Side-chain changes in an antibody Fv against a Microbacterium AbrB/MazE/SpoVT family protein

The target is an AbrB/MazE/SpoVT family DNA-binding domain-containing protein from Microbacterium.

Target sequence: MSGLLVHGPRMIGARRQLSIPRRVLVSAGIEVPGRVRFEVAEGVVCVRRAEEGEEGAQMVSKVGQLVTPPWVMQTLGVGVGGAIYARPRADAVVEVLAGSRLQFELEGAA

Starting Fv, with the heavy and light chains each numbered sequentially: VH: QVQLKQSGPGLVQPSQSLSITCTVSGFSLTSYIVHWVRQSPGKGLEWLGVIFGNGKIFYNTPFTSRLSINKDNSKSQVFFKMNSLQSNDTAIYYCARGEERYPGIMDYWGQGTLVTVSA VL: DILLTQSPVILSVSPGERVSFSCRASQSVSSYLHWYQQRTNGSPRLLIKYAKTLVDGIPSRFSGSGSGTDFTLSINSVESEDIADYYCQQGYDIQSTFGAGTKLELK

Co-folded model of the target and the binder:
């Protein structure tokens, strides 16, 4: 697991638009524009490169925007206008975190 | 092999509470989620709630005040409790596994527990 | 709540016929629509996930299509073991909902 920086905050837009900086996606090895998929892993939401033919995939725009299903915001515990942070991981994964989750991780790591 | 086994059927008097234990095998409760769903002739299949691997819980809104879901990861058990049962709560109650990665899918189901609320 | 409307209520078909089950959502659920089979006295069994993806171990005569609000489950050649109730379920919202089901019977 790299020690890459947590990027943000970014605010969730109307119609559940999630914005991840293009540089963060590219640094994790995710092509933009491209096909990605939401997952939950270890209490965080992840955006990863979708495999060819994979259902449930979303398009991410060249500027890093994607629309989320409601379950993503619900599992993050944030609404429209809420702040999210992005953390690149190896092998085409970007973690998406609410501020409260990031705070919990920093306190637990101490 | 994945299995979810539920405690046996119950006859419950009105206003009493219901408790069902779902004992799982073939997977870890820390890595998978467990949904609760009931099925009645009047309302069909109704989703009741879910508990995530990390213990986070979501309830179906009308049930929030009377439903409690808990688990013991070390015993591979999920506990369902619903208070203040009425006759329209008569149903078959199921626990079902979901993957945490894809929380809306219920890939393996328990055998169901028939709960009858006497009139 | 996201309402799922299944039609018809009952499908009566001869063995070997193609049959289709309809599910319509009151709002878009993208591809987060799943199909279940329930035989008499059985628990629900997942058939199709994400509208179109056949679950491992499910016979290839089953298929799914659709996105957004209109979804179809198909059996291209009905067999006697397919007699069951069929339900759609949305996983788009954490507050999941099911359709009322379609009964498949042979005639």
């Amino acid at each position: 697991m790299s020690g890459l920086l947590v990027h943000g905050p970014r605010m969730i837009g109307a119609r559940r638009q999630l914005s991840i900086p293009r540089r963060v996606l590219v640094s994790a090895g995710i092509e933009v524009p491209g096909r990605v998929r939401f997952e939950v892993a270890e209490g965080v939401v992840c955006v990863r490169r979708a495999e060819e033919g994979e259902e449930g995939a979303q398009m991410v725009s060249k500027v890093g925007q994607l629309v989320t299903p409601p379950w993503v915001m619900q599992t993050l515990g944030v609404g429209v206008g809420g702040a999210i942070y992005a953390r690149p991981r190896a092998d085409a994964v970007v973690e998406v975190l609410a501020g409260s989750r990031l705070q919990f991780e920093l306190e637990g790591a101490a | 092999q994945v299995q979810l086994k539920q405690s046996g059927p119950g006859l419950v008097q009105p206003s009493q509470s219901l408790s069902i234990t779902c004992t799982v095998s073939g997977f870890s409760l820390t890595s998978y989620i467990v949904h609760w769903v009931r099925q009645s002739p009047g309302k069909g299949l109704e989703w009741l709630g879910v508990i995530f691997g990390n213990g986070k819980i979501f309830y179906n809104t009308p049930f929030t005040s009377r439903l409690s879901i808990n688990k013991d990861n070390s015993k591979s058990q999920v506990f369902f409790k619903m208070n203040s049962l009425q006759s329209n709560d008569t149903a078959i109650y199921y626990c079902a596994r979901g993957e945490e990665r894809y929380p809306g899918i219920m890939d393996y189901w328990g055998q169901g527990t028939l709960v009858t609320v006497s009139a | 709540d996201i309402l799922l409307t299944q039609s018809p209520v009952i499908l009566s078909v001869s063995p070997g016929e193609r049959v289709s089950f309809s599910c319509r959502a009151s709002q878009s659920v993208s591809s987060y629509l799943h199909w279940y089979q329930q035989r008499t006295n059985g628990s629900p069994r997942l058939l199709i996930k994400y509208a179109k993806t056949l679950v491992d171990g499910i016979p290839s005569r089953f298929s799914g299509s659709g996105s957004g609000t209109d979804f179809t489950l198909s059996i291209n050649s009905v067999e006697s073991e397919d007699i069951a109730d069929y339900y759609c379920q949305q996983g788009y919202d954490i507050q999941s909902t099911f359709g009322a089901g379609t009964k498949l019977e042979l005639k």

Every structure and binding effect described here is predicted by computer, not measured.

The first mutant changes R to E at heavy position 101 and Y to D at light position 92. Heavy R101, in CDR-H3, lies against target E39 and forms a backbone hydrogen bond with target V40. Light Y92, in CDR-L3, hydrogen-bonds to target R16, rests on target P69 and P70, and pairs its backbone with that of target W71. The mutant ranks far worse than the starting design and is dropped. It has no reliable bound structure, so any explanation is an inference: glutamate may repel target E39, and aspartate is probably too small and polar to cover the prolines.

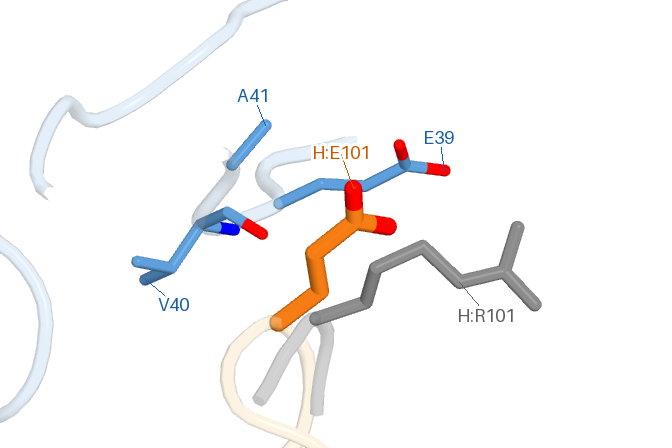
Heavy R101E overlaid on the earlier pose near target E39 and V40, with the old side chain gray, the new one orange and target residues blue. Only one of the repeated predictions is pictured each time, with dashes for its possible hydrogen bonds; only those that persist from model to model count as bonds in the text.

The next mutant changes Y to R at light position 32 and D to L at light position 93. Light Y32, in CDR-L1, sits against target P69 and W71, while light D93 hydrogen-bonds to target Q74. This is a far poorer predicted binder, and it cannot be placed on the target with confidence. A flexible, charged arginine probably fits proline and tryptophan less well than a flat ring, and leucine's side chain cannot hydrogen-bond. Either change could be responsible.

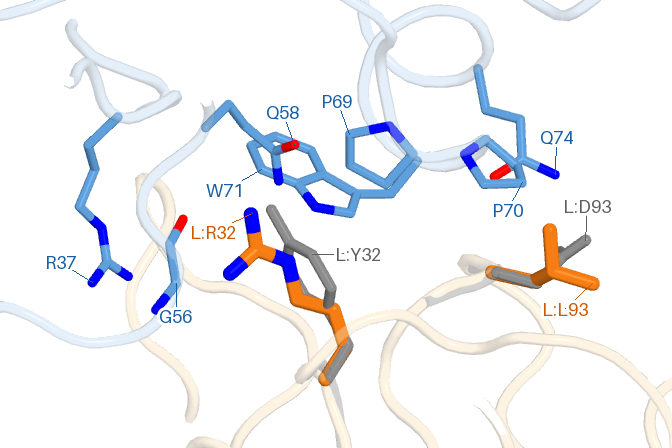
Light Y32R and D93L overlaid on the earlier pose, near target P69, W71 and Q74.

Again from the starting design, K changes to Q at light position 52 and D to N at light position 93. Light K52, in CDR-L2, only grazes target E55, and light D93 bonds to target Q74. The pair is predicted to diminish binding. Light Q52 settles against target E55, and light N93 trades its bond for contact with target P70. Heavy E100 takes over the backbone pairing with target V40, while the backbone of heavy R101 bonds to target R37. Removing a positive charge near target E55 may cost something, but the contacts single out no cause.

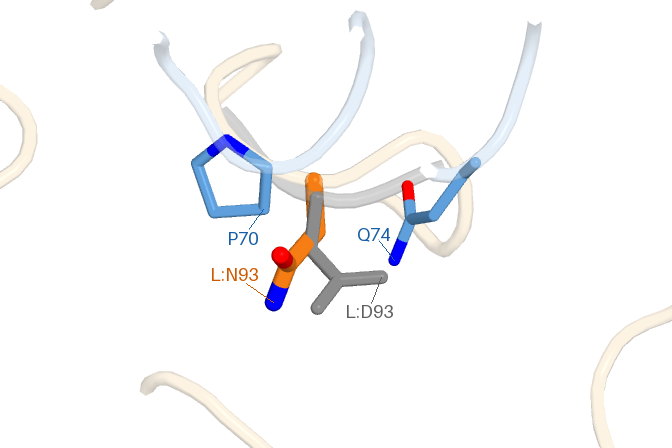
Light D93N with target P70 and Q74.

In CDR-H2, a mutant changes F to Y at heavy position 52 and N to D at heavy position 54. Heavy F52 has no consistent contact with the target, and heavy N54 just brushes target G43. The mutant ranks better and becomes the best design so far. Heavy D54 now lies against target G43, and heavy Y52 lightly touches target V40 and T75. The CDR-H3 backbone bonds rearrange as in the previous mutant, so that shift alone is unlikely to explain the gain. A closer fit of CDR-H2 is more plausible, though neither change can be credited separately.

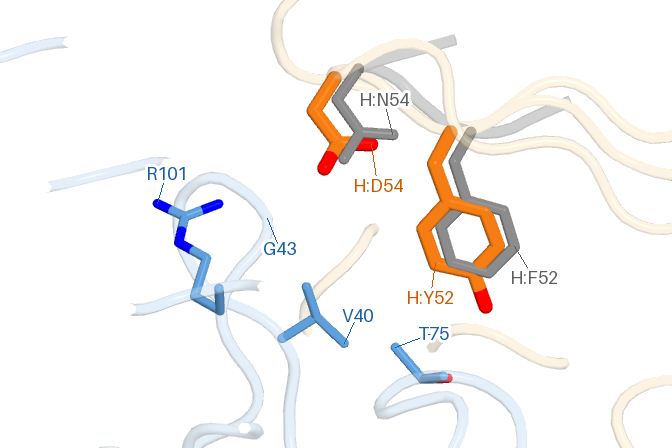
Heavy F52Y and N54D with target V40, G43 and T75.

On this new background, S changes to E at light position 31 and Y to H at light position 32. Light S31 skims target G56, and light Y32 rests on target P69 and W71. The result ranks far worse, with no dependable pose. Histidine's smaller, more polar ring may cover that surface poorly, and a long glutamate may reach too close to target E55.

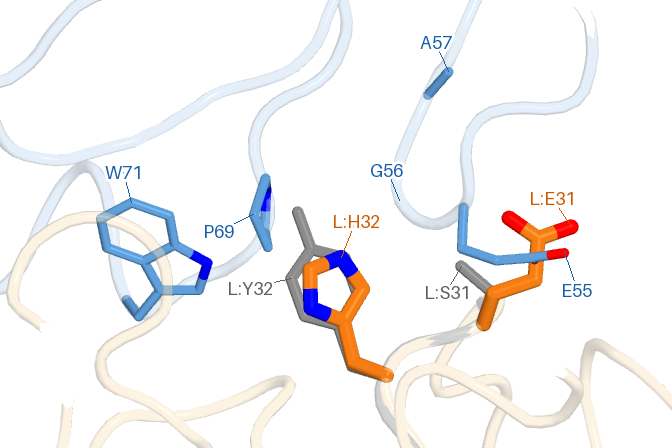
Light S31E and Y32H overlaid on the earlier pose, near target E55, G56, P69 and W71.

Another mutant changes K to N at heavy position 56 and I to N at light position 94. Heavy K56 makes only glancing contact with target G43 and T75. Light I94 fits against target W71 and Q74, and its backbone bonds to the latter. These changes are predicted to diminish binding greatly, and no trustworthy complex emerges. The likelier cause is the exchange of a branched hydrocarbon for a polar amide beside the tryptophan, although the lost lysine may also matter.

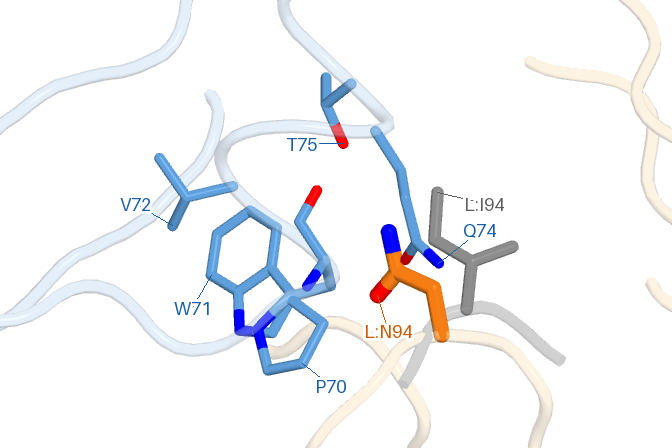
Light I94N overlaid on the earlier pose, near target W71, Q74 and T75.

A single change follows, M to F at heavy position 106, where the CDR-H3 methionine has no lasting contact with the target. The mutant is a better predicted binder and is carried forward. Heavy F106 makes no steady contact either, but the interface adjusts. Heavy Y52 now presses on target T75 and hydrogen-bonds to it. Heavy R101 recovers its backbone pairing with target V40, while heavy E100 lets go of target V40 and E42. The effect appears indirect: a rigid ring may pack differently inside the Fv and reposition the loops.

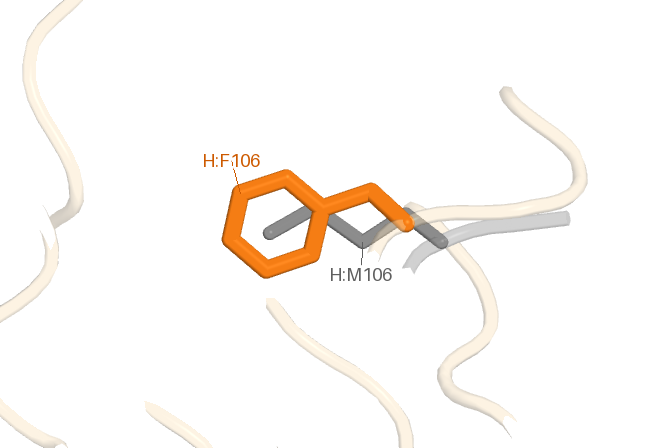
Heavy M106F, with no target residue near enough to be drawn.

In the same loop, Y changes to W at heavy position 102. In the best design so far, this tyrosine leans on target W71. The mutant ranks worse. Heavy W102 lies against target R37 and E39 instead, which suggests that the larger ring does not fit the tyrosine's place and gives up a useful aromatic contact.

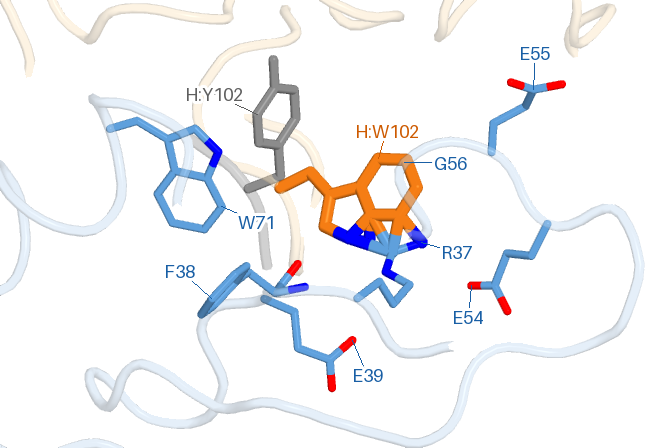
Heavy Y102W with target R37, E39 and W71.

The next mutant changes D to E at light position 93, lengthening the side chain that hydrogen-bonds to target Q74. Predicted binding is about the same, and the aspartate stays. Light E93 loses the bond and only brushes target P70, W71 and Q74. That bond therefore seems to contribute little, as is common where water can substitute for a polar partner.

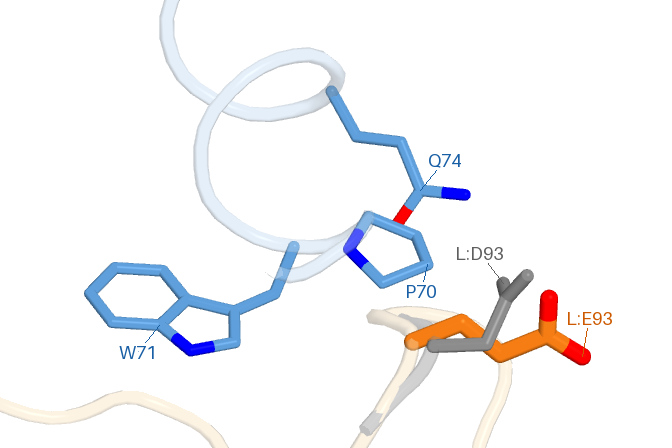
Light D93E with target P70, W71 and Q74.

Now F changes to L at heavy position 58 and D to S at light position 93. Both old residues meet target Q74, heavy F58 by packing and light D93 by a hydrogen bond. The mutant ranks about level with the best design so far and is not kept. Heavy L58 still lies against target Q74 and light S93 still bonds to it, so smaller side chains can apparently do the same jobs.

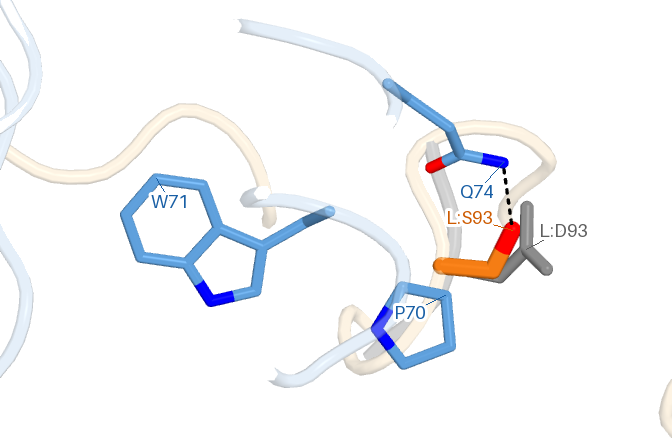
Light D93S with target P70, W71 and Q74.

A related mutant combines Y to G at light position 92 with D to S at light position 93. Light Y92 engages target R16, P69, P70 and the backbone of W71, and light D93 bonds to target Q74. It is a far poorer predicted binder, without a reliable pose. Since the serine is tolerated in the previous mutant, suspicion falls on the glycine, which removes both ring and hydroxyl and may loosen the loop's backbone.

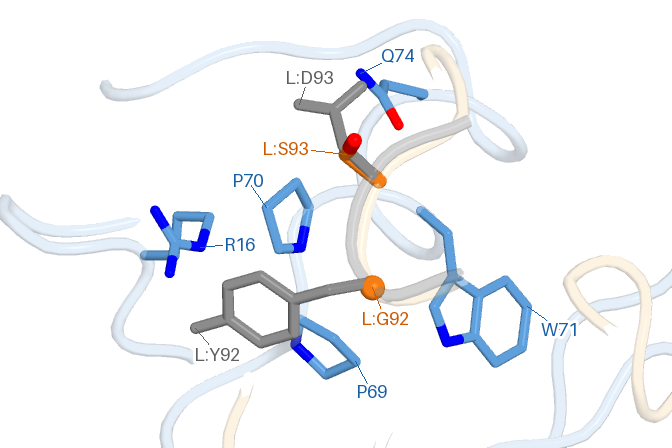
Light Y92G and D93S overlaid on the earlier pose, near target R16, P69, P70, W71 and Q74.

Next come Y to N at heavy position 52 and Y to R at light position 50. Heavy Y52 touches and hydrogen-bonds to target T75. Light Y50, in CDR-L2, bonds to target R37 and lies against both it and target E55. The mutant ranks far worse. Its pose shifts, with heavy N52 bonding to the backbone of target T75 and light R50 scarcely reaching target E55. Heavy I33, V50 and K56 gain contact with target T75, Q74 and G77 respectively, but heavy D54 leaves target G43, and light Y32 loses target G56 and P69. Repulsion between light R50 and target R37 may help displace the Fv, as may the loss of either ring.

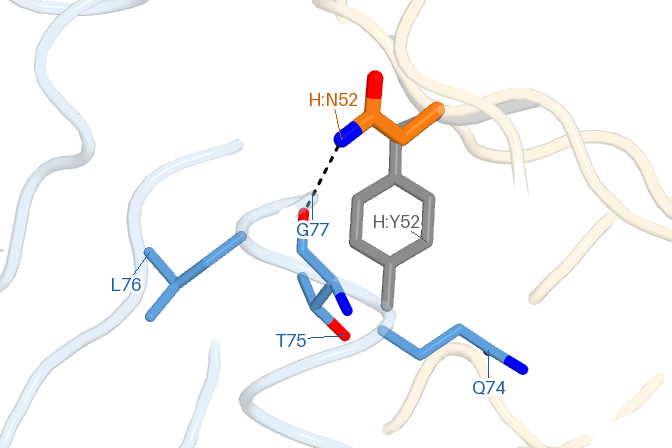
Heavy Y52N near target Q74, T75 and G77, with the earlier binder overlaid on the new pose.

Back in CDR-L1, S changes to L at light position 31 and Y to F at light position 32. At this stage both old residues hydrogen-bond to the backbone of target G56, and light Y32 also covers target P69 and W71. The changes are predicted to diminish binding sharply, leaving no credible bound structure. A ring survives but both hydroxyls are gone, which suggests that polar bonds to target G56 matter. Leucine's bulk could also interfere.

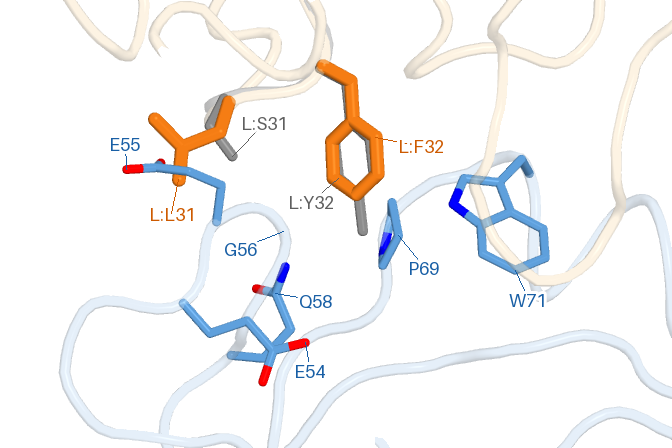
Light S31L and Y32F overlaid on the earlier pose, near target G56, P69 and W71.

Another mutant changes I to H at heavy position 33 and S to D at light position 31. Heavy I33, in CDR-H1, has no regular partner on the target, while light S31 bonds to the backbone of target G56. Together the changes are predicted to boost binding, and both join the best design so far. Light D31 keeps the bond, and heavy H33 just reaches target V40. Heavy P103 gains contact with that valine, while light Y50 stops packing against target R37. The benefit may come from a snugger fit around target V40 with the G56 bond preserved, but the share of each change is unknown.

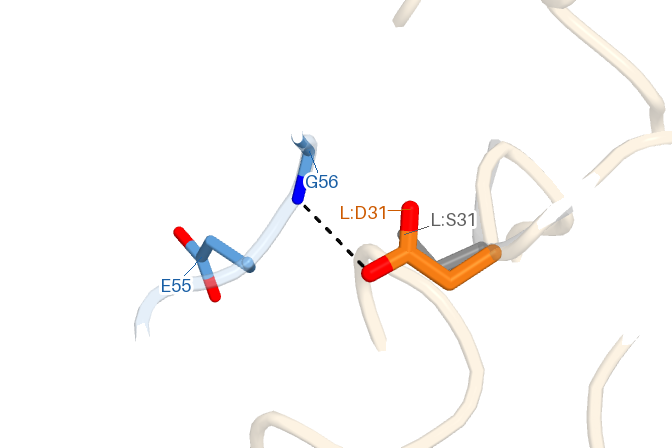
Light S31D with target E55 and G56.

From there, H changes to W at heavy position 33 and Y to W at heavy position 102. Heavy H33 grazes target V40, and heavy Y102 rests on target W71. This mutant is a poorer predicted binder. Heavy W33 sits against target V40, but heavy P103 loses its contact there, and heavy W102 leaves target W71 for target R37. Tryptophan at heavy position 102 ranks worse on its own too, so it may account for the decline, leaving the effect of heavy W33 uncertain.

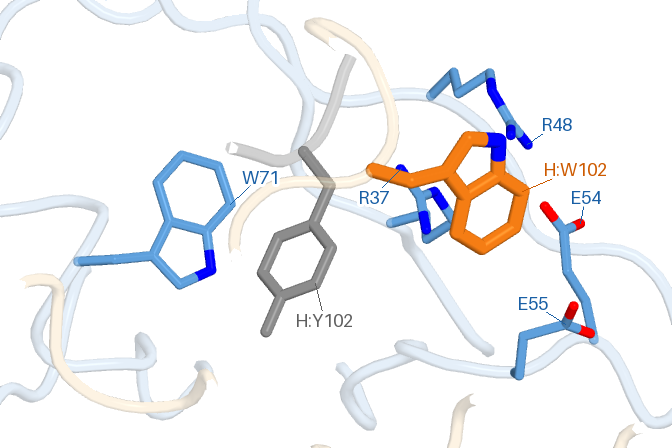
Heavy Y102W with target R37, E55 and W71.

A further mutant changes S to N at light position 30 and T to R at light position 53. Light S30 skims target A57 and Q58, and light T53 touches and hydrogen-bonds to target E55. The ranking is essentially unchanged, and neither change is kept. Light N30 brushes target Q58, light R53 forms a salt bridge with target E55, and heavy K56 gains a bond to the backbone of target G43. The salt bridge replaces an existing polar bond, and the cost of ordering and desolvating arginine may cancel any benefit.

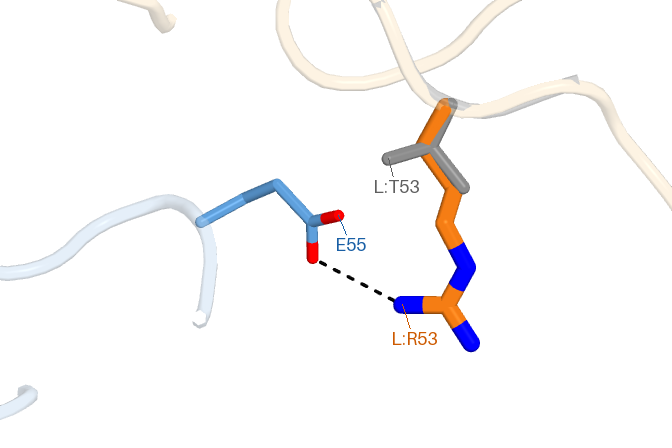
Light T53R with target E55.

The best design overall carries F to Y at heavy position 52, N to D at heavy position 54, M to F at heavy position 106, I to H at heavy position 33 and S to D at light position 31. It ranks far better than the starting design, and its interface is predicted with confidence.

Final Fv: VH: QVQLKQSGPGLVQPSQSLSITCTVSGFSLTSYHVHWVRQSPGKGLEWLGVIYGDGKIFYNTPFTSRLSINKDNSKSQVFFKMNSLQSNDTAIYYCARGEERYPGIFDYWGQGTLVTVSA VL: DILLTQSPVILSVSPGERVSFSCRASQSVSDYLHWYQQRTNGSPRLLIKYAKTLVDGIPSRFSGSGSGTDFTLSINSVESEDIADYYCQQGYDIQSTFGAGTKLELK

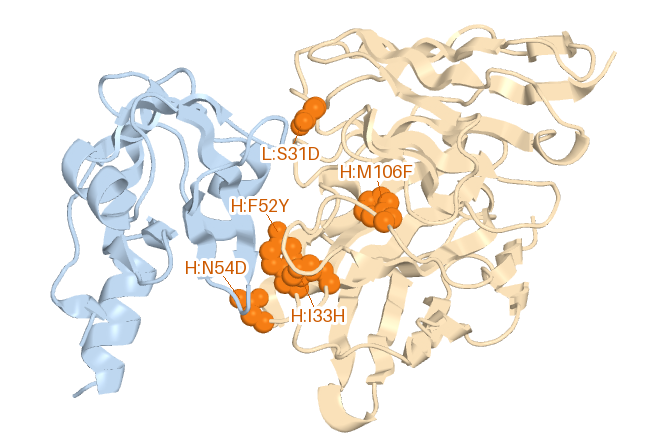
The final complex, with the target pale blue, the binder pale orange and side chains that differ from the start as orange spheres.

The predictions favor a binder that surrounds target P69, P70 and W71 with rings and nonpolar side chains, here light Y32, Y92 and I94 with heavy Y102 and P103. The light-chain tyrosines also supply hydrogen bonds: Y92 to target R16, Y32 to target G56 and Q58, and Y50 to target R37. Light position 31 appears to suit a short polar residue that can bond to the backbone of target G56. On the heavy chain, the favored arrangement has R101 beside target E39 and V40, H33 near target V40, Y52 on target T75 and D54 on target G43, with F106 helping indirectly. Heavy position 58 and light positions 30, 53 and 93 allow some variety.

The predictions argue against tryptophan at heavy position 102, and against replacing heavy R101 with an acid, making light I94 polar or giving up the interface tyrosines. Apart from the tryptophan, these warnings come from paired changes, so they are firmer for the combinations than for any single residue.